Changes to a minibinder against a CENP-V/GFA domain-containing protein

The target was a CENP-V/GFA domain-containing protein from Alphaproteobacteria.

Target sequence: MTQPNLPLTGACLCGAVHLHVTAAPLLTLACHCRDCQKLAASAYSLTAMFPANAVTTTGELVLGGLHSEERKHYYCPSCLSFVLSRLKAAPERVNLRASLLDDLTWFTPFVEIMTEEKQLWAKVPAPHSYARFPTTAEELADLMDEYAKTIAPPPPPSPGTGPA

Starting binder sequence: RRFPFRFFDDDDDDDRFTPADLRLYRRFFGNDIEEYFFDSPDFQRFLRQQGLDDPDRVLTARDFLGFILYLIFHD

The two are predicted to dock like this:
Amino acid sequence: MTQPNLPLTGACLCGAVHLHVTAAPLLTLACHCRDCQKLAASAYSLTAMFPANAVTTTGELVLGGLHSEERKHYYCPSCLSFVLSRLKAAPERVNLRASLLDDLTWFTPFVEIMTEEKQLWAKVPAPHSYARFPTTAEELADLMDEYAKTIAPPPPPSPGTGPA
Amino acid sequence: RRFPFRFFDDDDDDDRFTPADLRLYRRFFGNDIEEYFFDSPDFQRFLRQQGLDDPDRVLTARDFLGFILYLIFHD
């Protein structure tokens, strides 16, 4: 897994909504649950979680999907591309539909969840796999820390660390 | 229409929160958890999907933490 080249840019299918991202993702996810299959029109969803203050959108967004006070699903009103979700419980984070980013060469799911609902033929190369999902905030923090270390570039060699 | 709701359940040690759990919980709920619980279609959907929707089951603060984590990991 590698760091993205920042800034990241993206757009919805029709181009009316643009994305600009100035920080590395906190985590990358694939979800196999039946709701995410319907939301993504796919065997699983692909999500890049970013700091909310690193993500800027232009163009109009409207609510769709399973929106409530707890969770807002935002769409382009013209092409109906799902763009991102925001959570009341975690306002400092956004879950971005990764496929809208122009450069996906860095993107691989780090965690896959809800594999008990996966299509039998689907395979995701995530190093962490859950039948359901992590159930403690400490486990979430540990995954994010491990992800950050996994995408961090190695430190440069120090002069004189090899044998003379 | 009101669910039986317990903020903490002393009957089961598995319901204890870690400090990290408590920080996440406090960011969202404060003291208004009952209001969000009754008006939350996402929470009701979560309970059904996880097999936790027995109307006689006493819901706990751990169930709400599970819901927050569910939302964080899902779109």
């Amino acid at each position: 897994m590698t760091q993205p080249n920042l800034p990241l840019t993206g757009a919805c299918l029709c181009g009316a909504v643009h994305l600009h991202v100035t920080a590395a993702p906190l985590l990358t996810l694939a979800c196999h649950c039946r709701d995410c299959q319907k939301l993504a029109a796919s065997a699983y969803s692909l999500t890049a979680m970013f700091p909310a203050n690193a993500v800027t959108t232009t163009g109009e967004l409207v609510l769709g999907g399973l929106h409530s006070e707890e969770r807002k699903h935002y769409y382009c009103p013209s092409c109906l591309s799902f763009v991102l979700s925001r959570l009341k419980a975690a306002p400092e984070r956004v879950n971005l539909r990764a496929s809208l980013l122009d450069d996906l060469t860095w993107f691989t799911p780090f965690v896959e969840i809800m594999t008990e609902e996966k299509q039998l033929w689907a395979k995701v190369p995530a190093p962490h796999s859950y039948a359901r999902f992590p159930t403690t905030a400490e486990e979430l923090a540990d995954l994010m820390d491990e992800y950050a270390k996994t995408i961090a570039p190695p430190p440069p060699p120090s002069p004189g660390t090899g044998p003379a | 229409r009101r669910f039986p709701f317990r903020f903490f359940d002393d009957d089961d040690d598995d319901d204890r929160f870690t400090p990290a759990d408590l920080r996440l919980y406090r960011r969202f709920f404060g003291n208004d958890i009952e209001e969000y619980f009754f008006d939350s279609p996402d929470f009701q959907r979560f309970l059904r999907q996880q097999g936790l929707d027995d109307p006689d089951r006493v819901l706990t603060a751990r169930d709400f933490l599970g819901f927050i984590l569910y939302l964080i990991f899902h779109d």

All structures and binding effects described here were computed, and none was measured.

The first step combined Q50M and F73L, and predicted binding was improved. In the binder's third helix, Gln50 had hydrogen-bonded to target Arg132, whereas Met50 lay against both Arg132 and Phe133. In the fourth helix, Leu73 kept the contacts of Phe73 with target Leu29 and Pro134, gave up Leu140 and Leu143, and reached Phe133. Flexible nonpolar side chains may suit the surface around that ring, although neither change could be credited alone. Both entered the baseline.

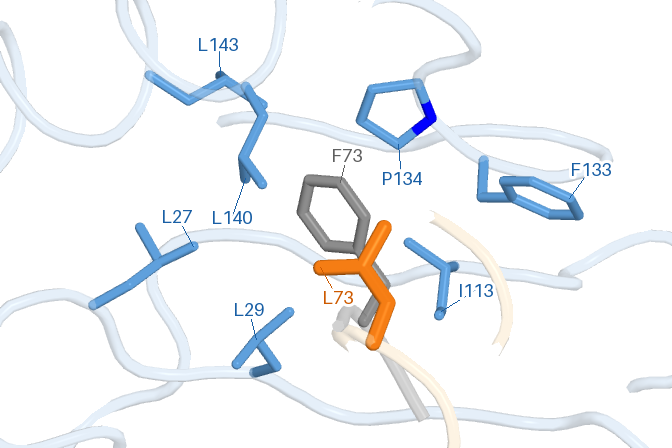
F73L is shown with the old side chain in gray, the new one in orange, and target residues including Leu29, Phe133, Pro134 and Leu140 in blue. Only one of the repeated predictions is pictured each time, with dashes for its possible hydrogen bonds; the text goes by what most predictions agree on, which may be fewer bonds.

Next came R27H with D75Q, a pair predicted to impair binding. Binder Arg27 had formed a salt bridge with target Glu92 and touched Ala89 and Pro91, while His27 made no lasting contact. At the binder's C-terminus, Gln75 found a hydrogen bond to target Thr47 but lost the salt bridge of Asp75 to target Arg71 and its bonds to Ser85, Asn95 and Arg97. Either lost charge pairing could have mattered, and the baseline was kept.

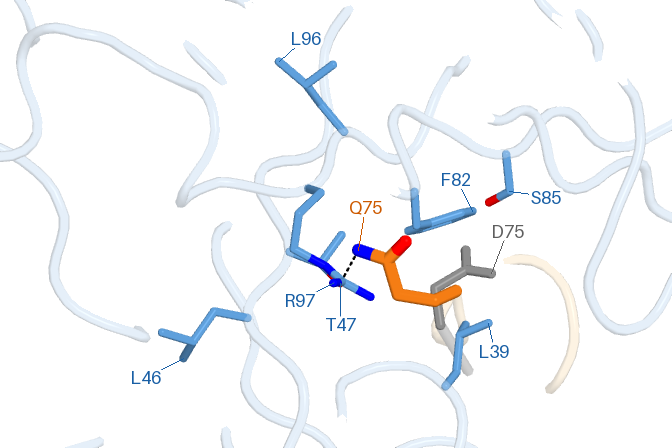
D75Q is shown among target residues including Thr47, Phe82, Ser85 and Arg97.

With Q49V and M50E together, predicted binding was essentially unchanged. Binder Gln49 had rested on target Met114, whereas Val49 made a backbone hydrogen bond to target Arg132. Binder Glu50 formed a salt bridge with that arginine and stayed against target Phe133. The new polar contacts may only have balanced the lost packing, and neither change was carried forward.

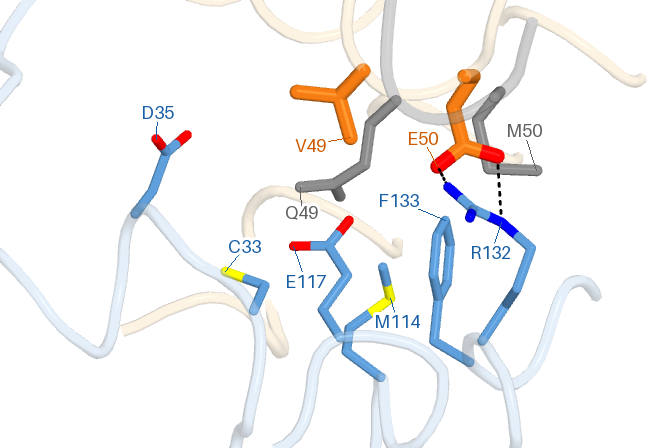
Q49V and M50E appear with target residues including Met114, Arg132 and Phe133.

The single change F43L gave a much higher predicted affinity. Neither phenylalanine nor leucine at this third-helix position held any steady contact with the target, so direct contacts did not explain the gain. Elsewhere, binder Arg62 gained a hydrogen bond to the backbone of target Thr135, and binder Tyr70 and His74 met target Met114 and Cys36, respectively. Perhaps leucine let the binder's helices settle differently. This design became the baseline.

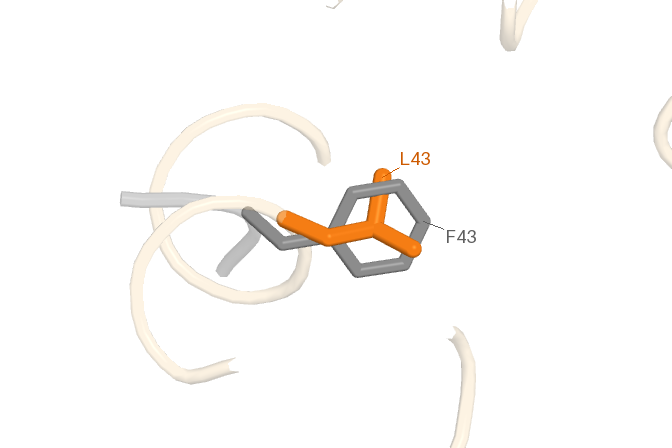
F43L is shown with no target residue near enough to draw.

E34P followed and was predicted to be advantageous. This binder loop position was off the interface before and after. Proline restricts the backbone and may have favored a useful loop shape: binder Leu24, Phe28 and Tyr36 gained contacts with target Ala137, Ala90 and Glu69, respectively, although the hydrogen bond from binder Arg62 disappeared. Pro34 joined the baseline.

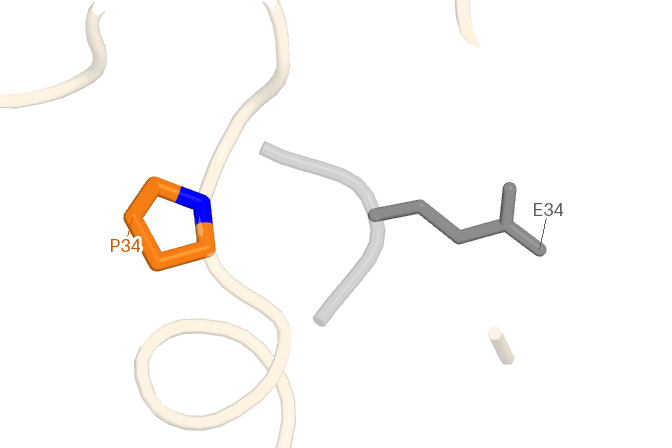
E34P is shown with the old binder laid onto the new pose and no target residue within drawing range.

Changing the first helix with F28M reduced predicted binding. Binder Phe28 had lain against target Glu70, Leu87, Ala89 and Ala90. Met28 covered much of that patch, leaving Ala90 and adding packing and a backbone hydrogen bond with target Lys88. A broad, rigid ring may fill this site better than a flexible chain, and phenylalanine stayed.

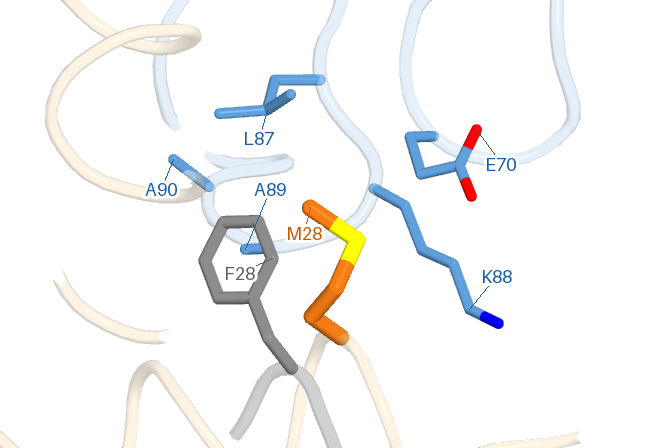
F28M is shown beside target Glu70, Leu87, Lys88, Ala89 and Ala90.

The step pairing Q49R with G66N was inferior to the baseline by the score. Binder Arg49 kept the glutamine's contact with target Met114, reached Cys33 and formed salt bridges with Asp35 and Glu117. Binder Asn66 pressed on target Phe133 and Thr135, which Gly66 had only grazed. Meanwhile, binder His74 lost target Cys33 and Met114, suggesting that the larger side chains displaced existing packing. The pair was dropped.

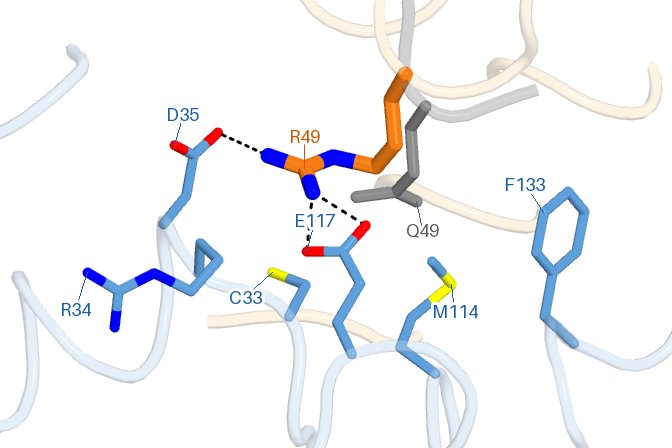
Q49R is shown with target residues including Cys33, Asp35, Met114 and Glu117.

Q49R was then tried alone, and predicted affinity was lower. The arginine again bridged to target Asp35 and Glu117, but binder Arg45 no longer lay against Asp35, and binder Leu69 left target Phe133. Exposed salt bridges often gain little over contact with water, and Arg49 may also have competed with its neighbor Arg45. The baseline retained Gln49.

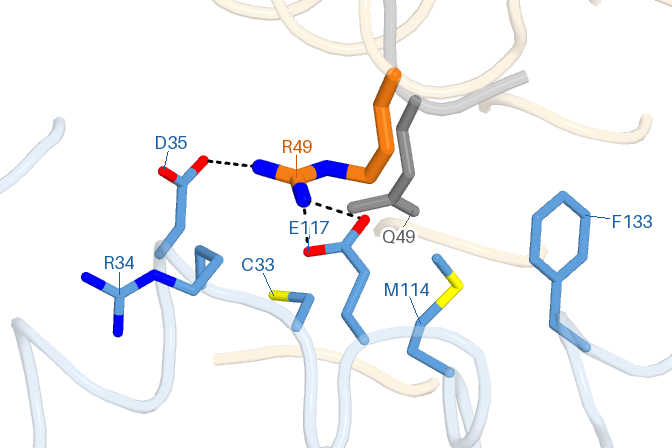
Q49R appears near target Cys33, Arg34, Asp35, Met114, Glu117 and Phe133.

F37I, in the binder's second helix, was predicted to be tolerated, with no clear gain or loss. Both Phe37 and Ile37 leaned on target Glu70, so this contact seemed to need nonpolar bulk more than an aromatic ring. The baseline stayed as it was.

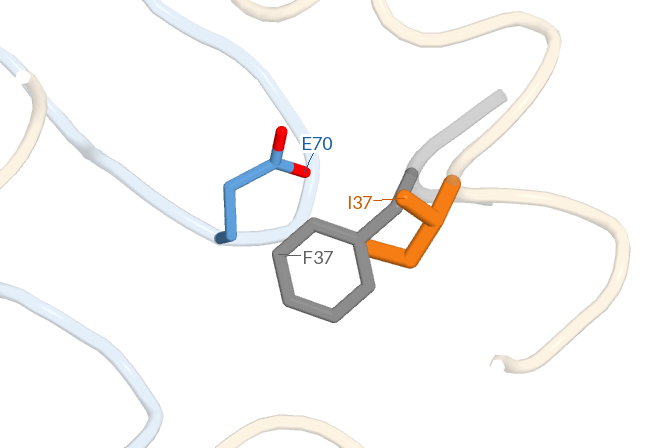
F37I is shown next to target Glu70.

Combining F28M and Q49R reduced predicted binding. Binder Met28 again exchanged target Ala90 for Lys88, and binder Arg49 paired with target Asp35 and Glu117, while binder Leu69 lost target Phe133 and Pro134. Each change had been unfavorable alone, and neither rescued the other, so both were discarded.

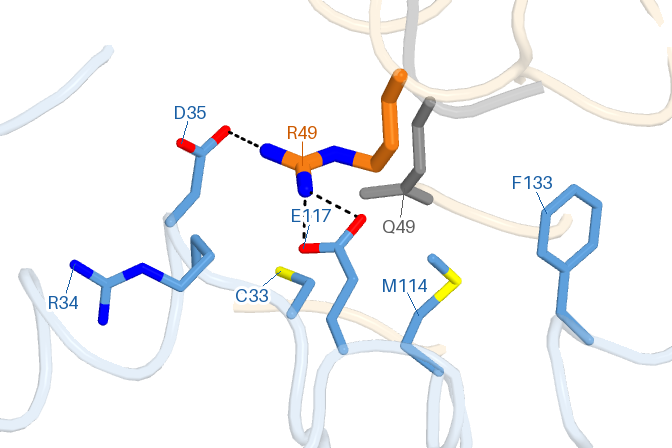
Q49R is drawn with target residues including Asp35, Met114 and Glu117.

D42I was predicted to be damaging. In the binder's third helix, Asp42 had formed a salt bridge with target Arg71, whereas isoleucine merely rested against target Ser68. Nonpolar contact with a small polar residue was probably a poor substitute for the charge pair, and Asp42 remained.

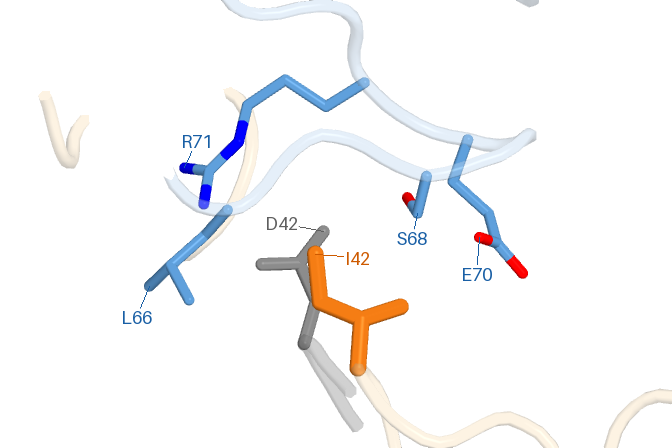
D42I is shown with target Leu66, Ser68, Glu70 and Arg71.

F28M together with R57Y gave a lower predicted affinity. Binder Met28 made its backbone hydrogen bond to target Lys88 but lacked the ring's contacts with Leu87 and Ala90. Binder position 57, in a loop, had no stable target contact as either residue. The contacts therefore pointed toward the methionine, and the pair was not adopted.

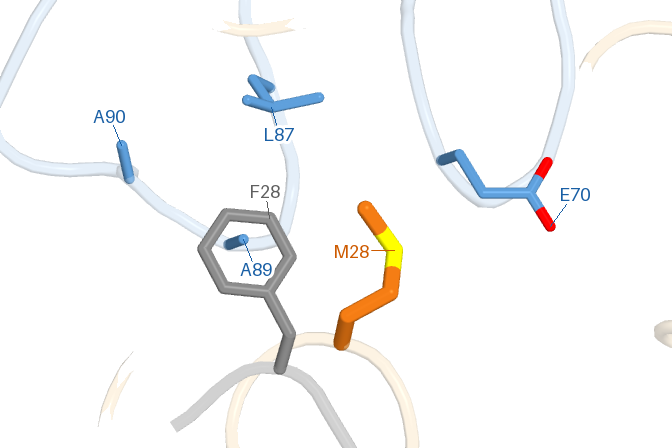
F28M appears beside target Glu70, Leu87, Ala89 and Ala90.

With I72V, predicted binding was greatly reduced. In the binder's fourth helix, both residues made a backbone hydrogen bond to target Asn95, but Ile72 reached target Leu140 while Val72 touched Leu87 instead. Valine is only one methylene group smaller, so the size of the loss suggested a hydrophobic site that demanded a close fit. Isoleucine was retained.

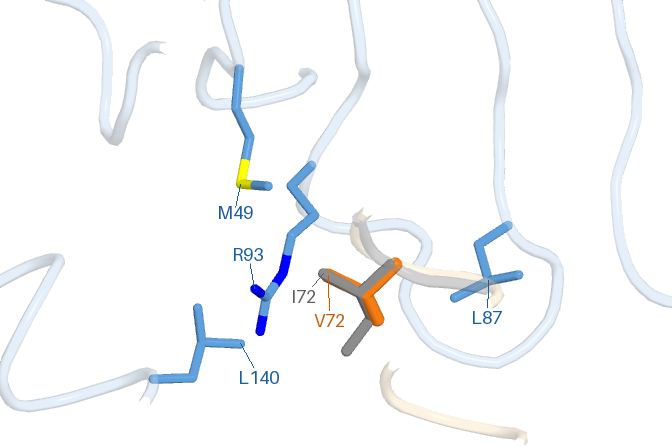
I72V is shown among target Met49, Leu87, Arg93 and Leu140.

R57Y on its own left predicted binding about the same. Neither side chain engaged the target from this binder loop, and no contacts shifted elsewhere. This supported the reading that F28M had caused the loss when the two were combined. The tyrosine was not carried forward.

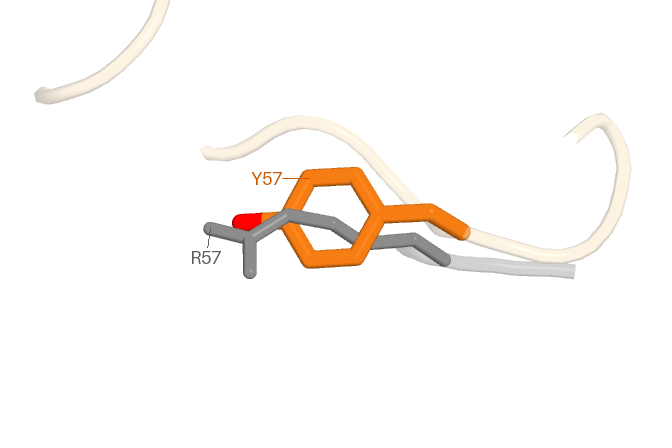
R57Y is shown without target residues, none being close enough to draw.

R62M was far inferior to the baseline by the score. Binder Arg62, in the fourth helix, had only brushed target Thr136, and Met62 had no persistent contact. So small a direct difference did not explain the result. The arginine may have supported the binder's fold or its orientation on the target, and it was kept.

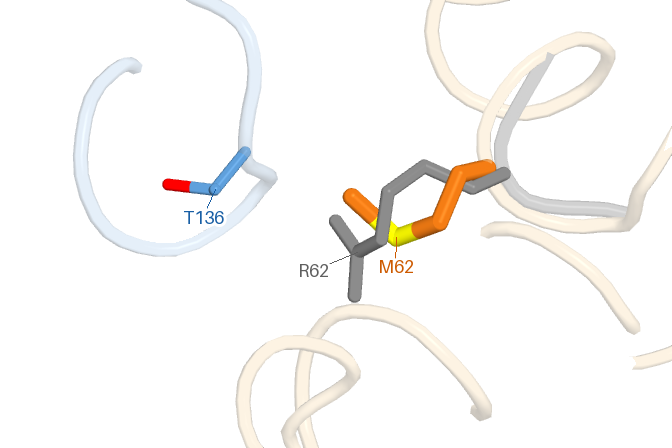
R62M is shown near target Thr136.

G66L was predicted to impair binding. Binder Gly66 had sat at the edge of contact with target Phe133 and Thr135. Leucine lay against Thr135, but binder Phe46 lost target Phe133 and binder Leu69 lost target Pro134. Having no side chain here may let the fourth helix approach this target loop closely, which would also fit the earlier pair containing G66N. Glycine stayed.

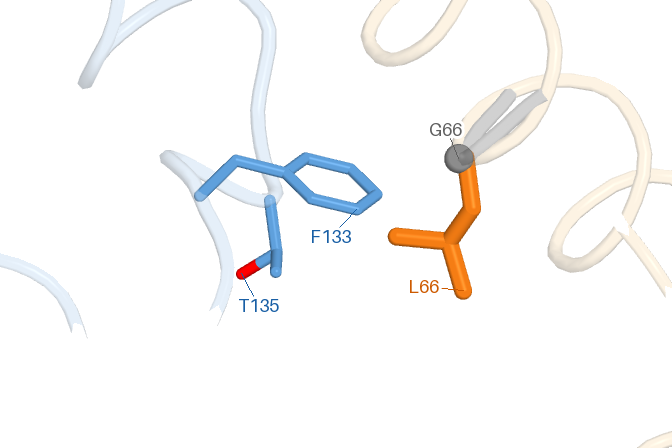
G66L appears with target Phe133 and Thr135.

When T18S accompanied F28M, predicted affinity was lower. Binder Thr18, in a loop, had lightly touched target Glu138, and serine lost that touch. Binder Met28 again gained target Lys88 while leaving Leu87 and Ala90. Because F28M was unfavorable alone, the serine's own effect remained unresolved. Neither change was kept.

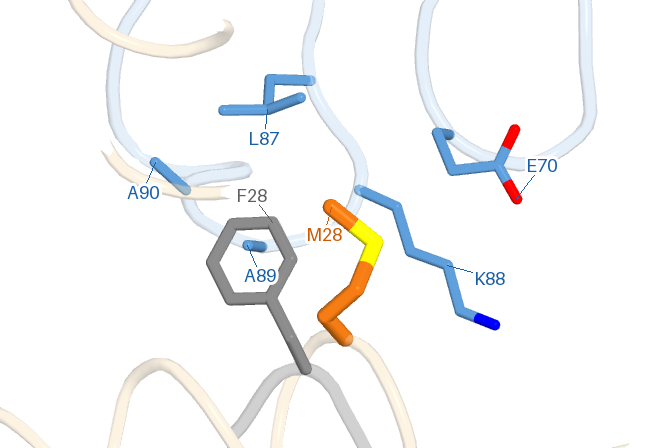
F28M is drawn against target Glu70, Leu87, Lys88, Ala89 and Ala90.

D21V was predicted to be severely damaging. Binder Asp21, in the first helix, had hydrogen-bonded to the backbone of target Ala137, which a valine side chain cannot do. Binder Leu24, Arg27 and Phe28 also lost contacts with target Ala137, Ala89 and Leu87, respectively, suggesting that the aspartate helped position the whole helix. The change was rejected.

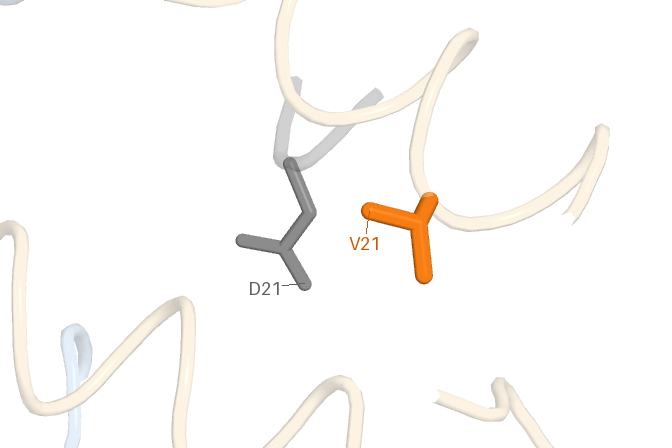
D21V is shown with the old binder laid onto the new pose and no target residue close enough to draw.

The best design overall carried E34P, F43L, Q50M and F73L. Its predicted binding was greatly improved over the start, and its interface was modelled with confidence.

Final binder sequence: RRFPFRFFDDDDDDDRFTPADLRLYRRFFGNDIPEYFFDSPDLQRFLRQMGLDDPDRVLTARDFLGFILYLILHD

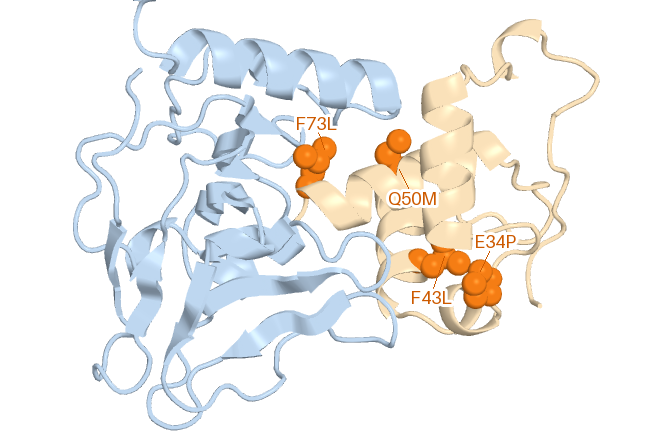
The whole final complex is shown with the target in pale blue, the binder in pale orange and the side chains that differ from the start as orange spheres.

Taken together, the predictions favored a closely fitted nonpolar fourth helix. Binder Leu69, Ile72 and Leu73 covered the target patch formed by Leu29, Phe133, Pro134 and Leu140, helped by binder Phe46, Met50 and Tyr70. Isoleucine was strongly preferred to valine at binder position 72, and glycine to leucine at 66. Binder His74 lay against target Cys31, Cys33 and Cys36, while the target patch around Leu87 and Ala90 favored the aromatic ring of binder Phe28.

Around this packing, the predictions favored a hydrogen-bond acceptor at binder position 21 for the backbone of target Ala137, and an acid at 42 for target Arg71. Binder Arg27 and Asp75 also made salt bridges, although they were tested only together. At or beyond the edge of the interface, binder Pro34, Leu43 and Arg62 were all preferred. The changes to avoid were nonpolar replacements for binder Asp21, Asp42 or Arg62, a shorter side chain at 72, added bulk at 66, methionine at 28 and, despite its new salt bridges, arginine at 49.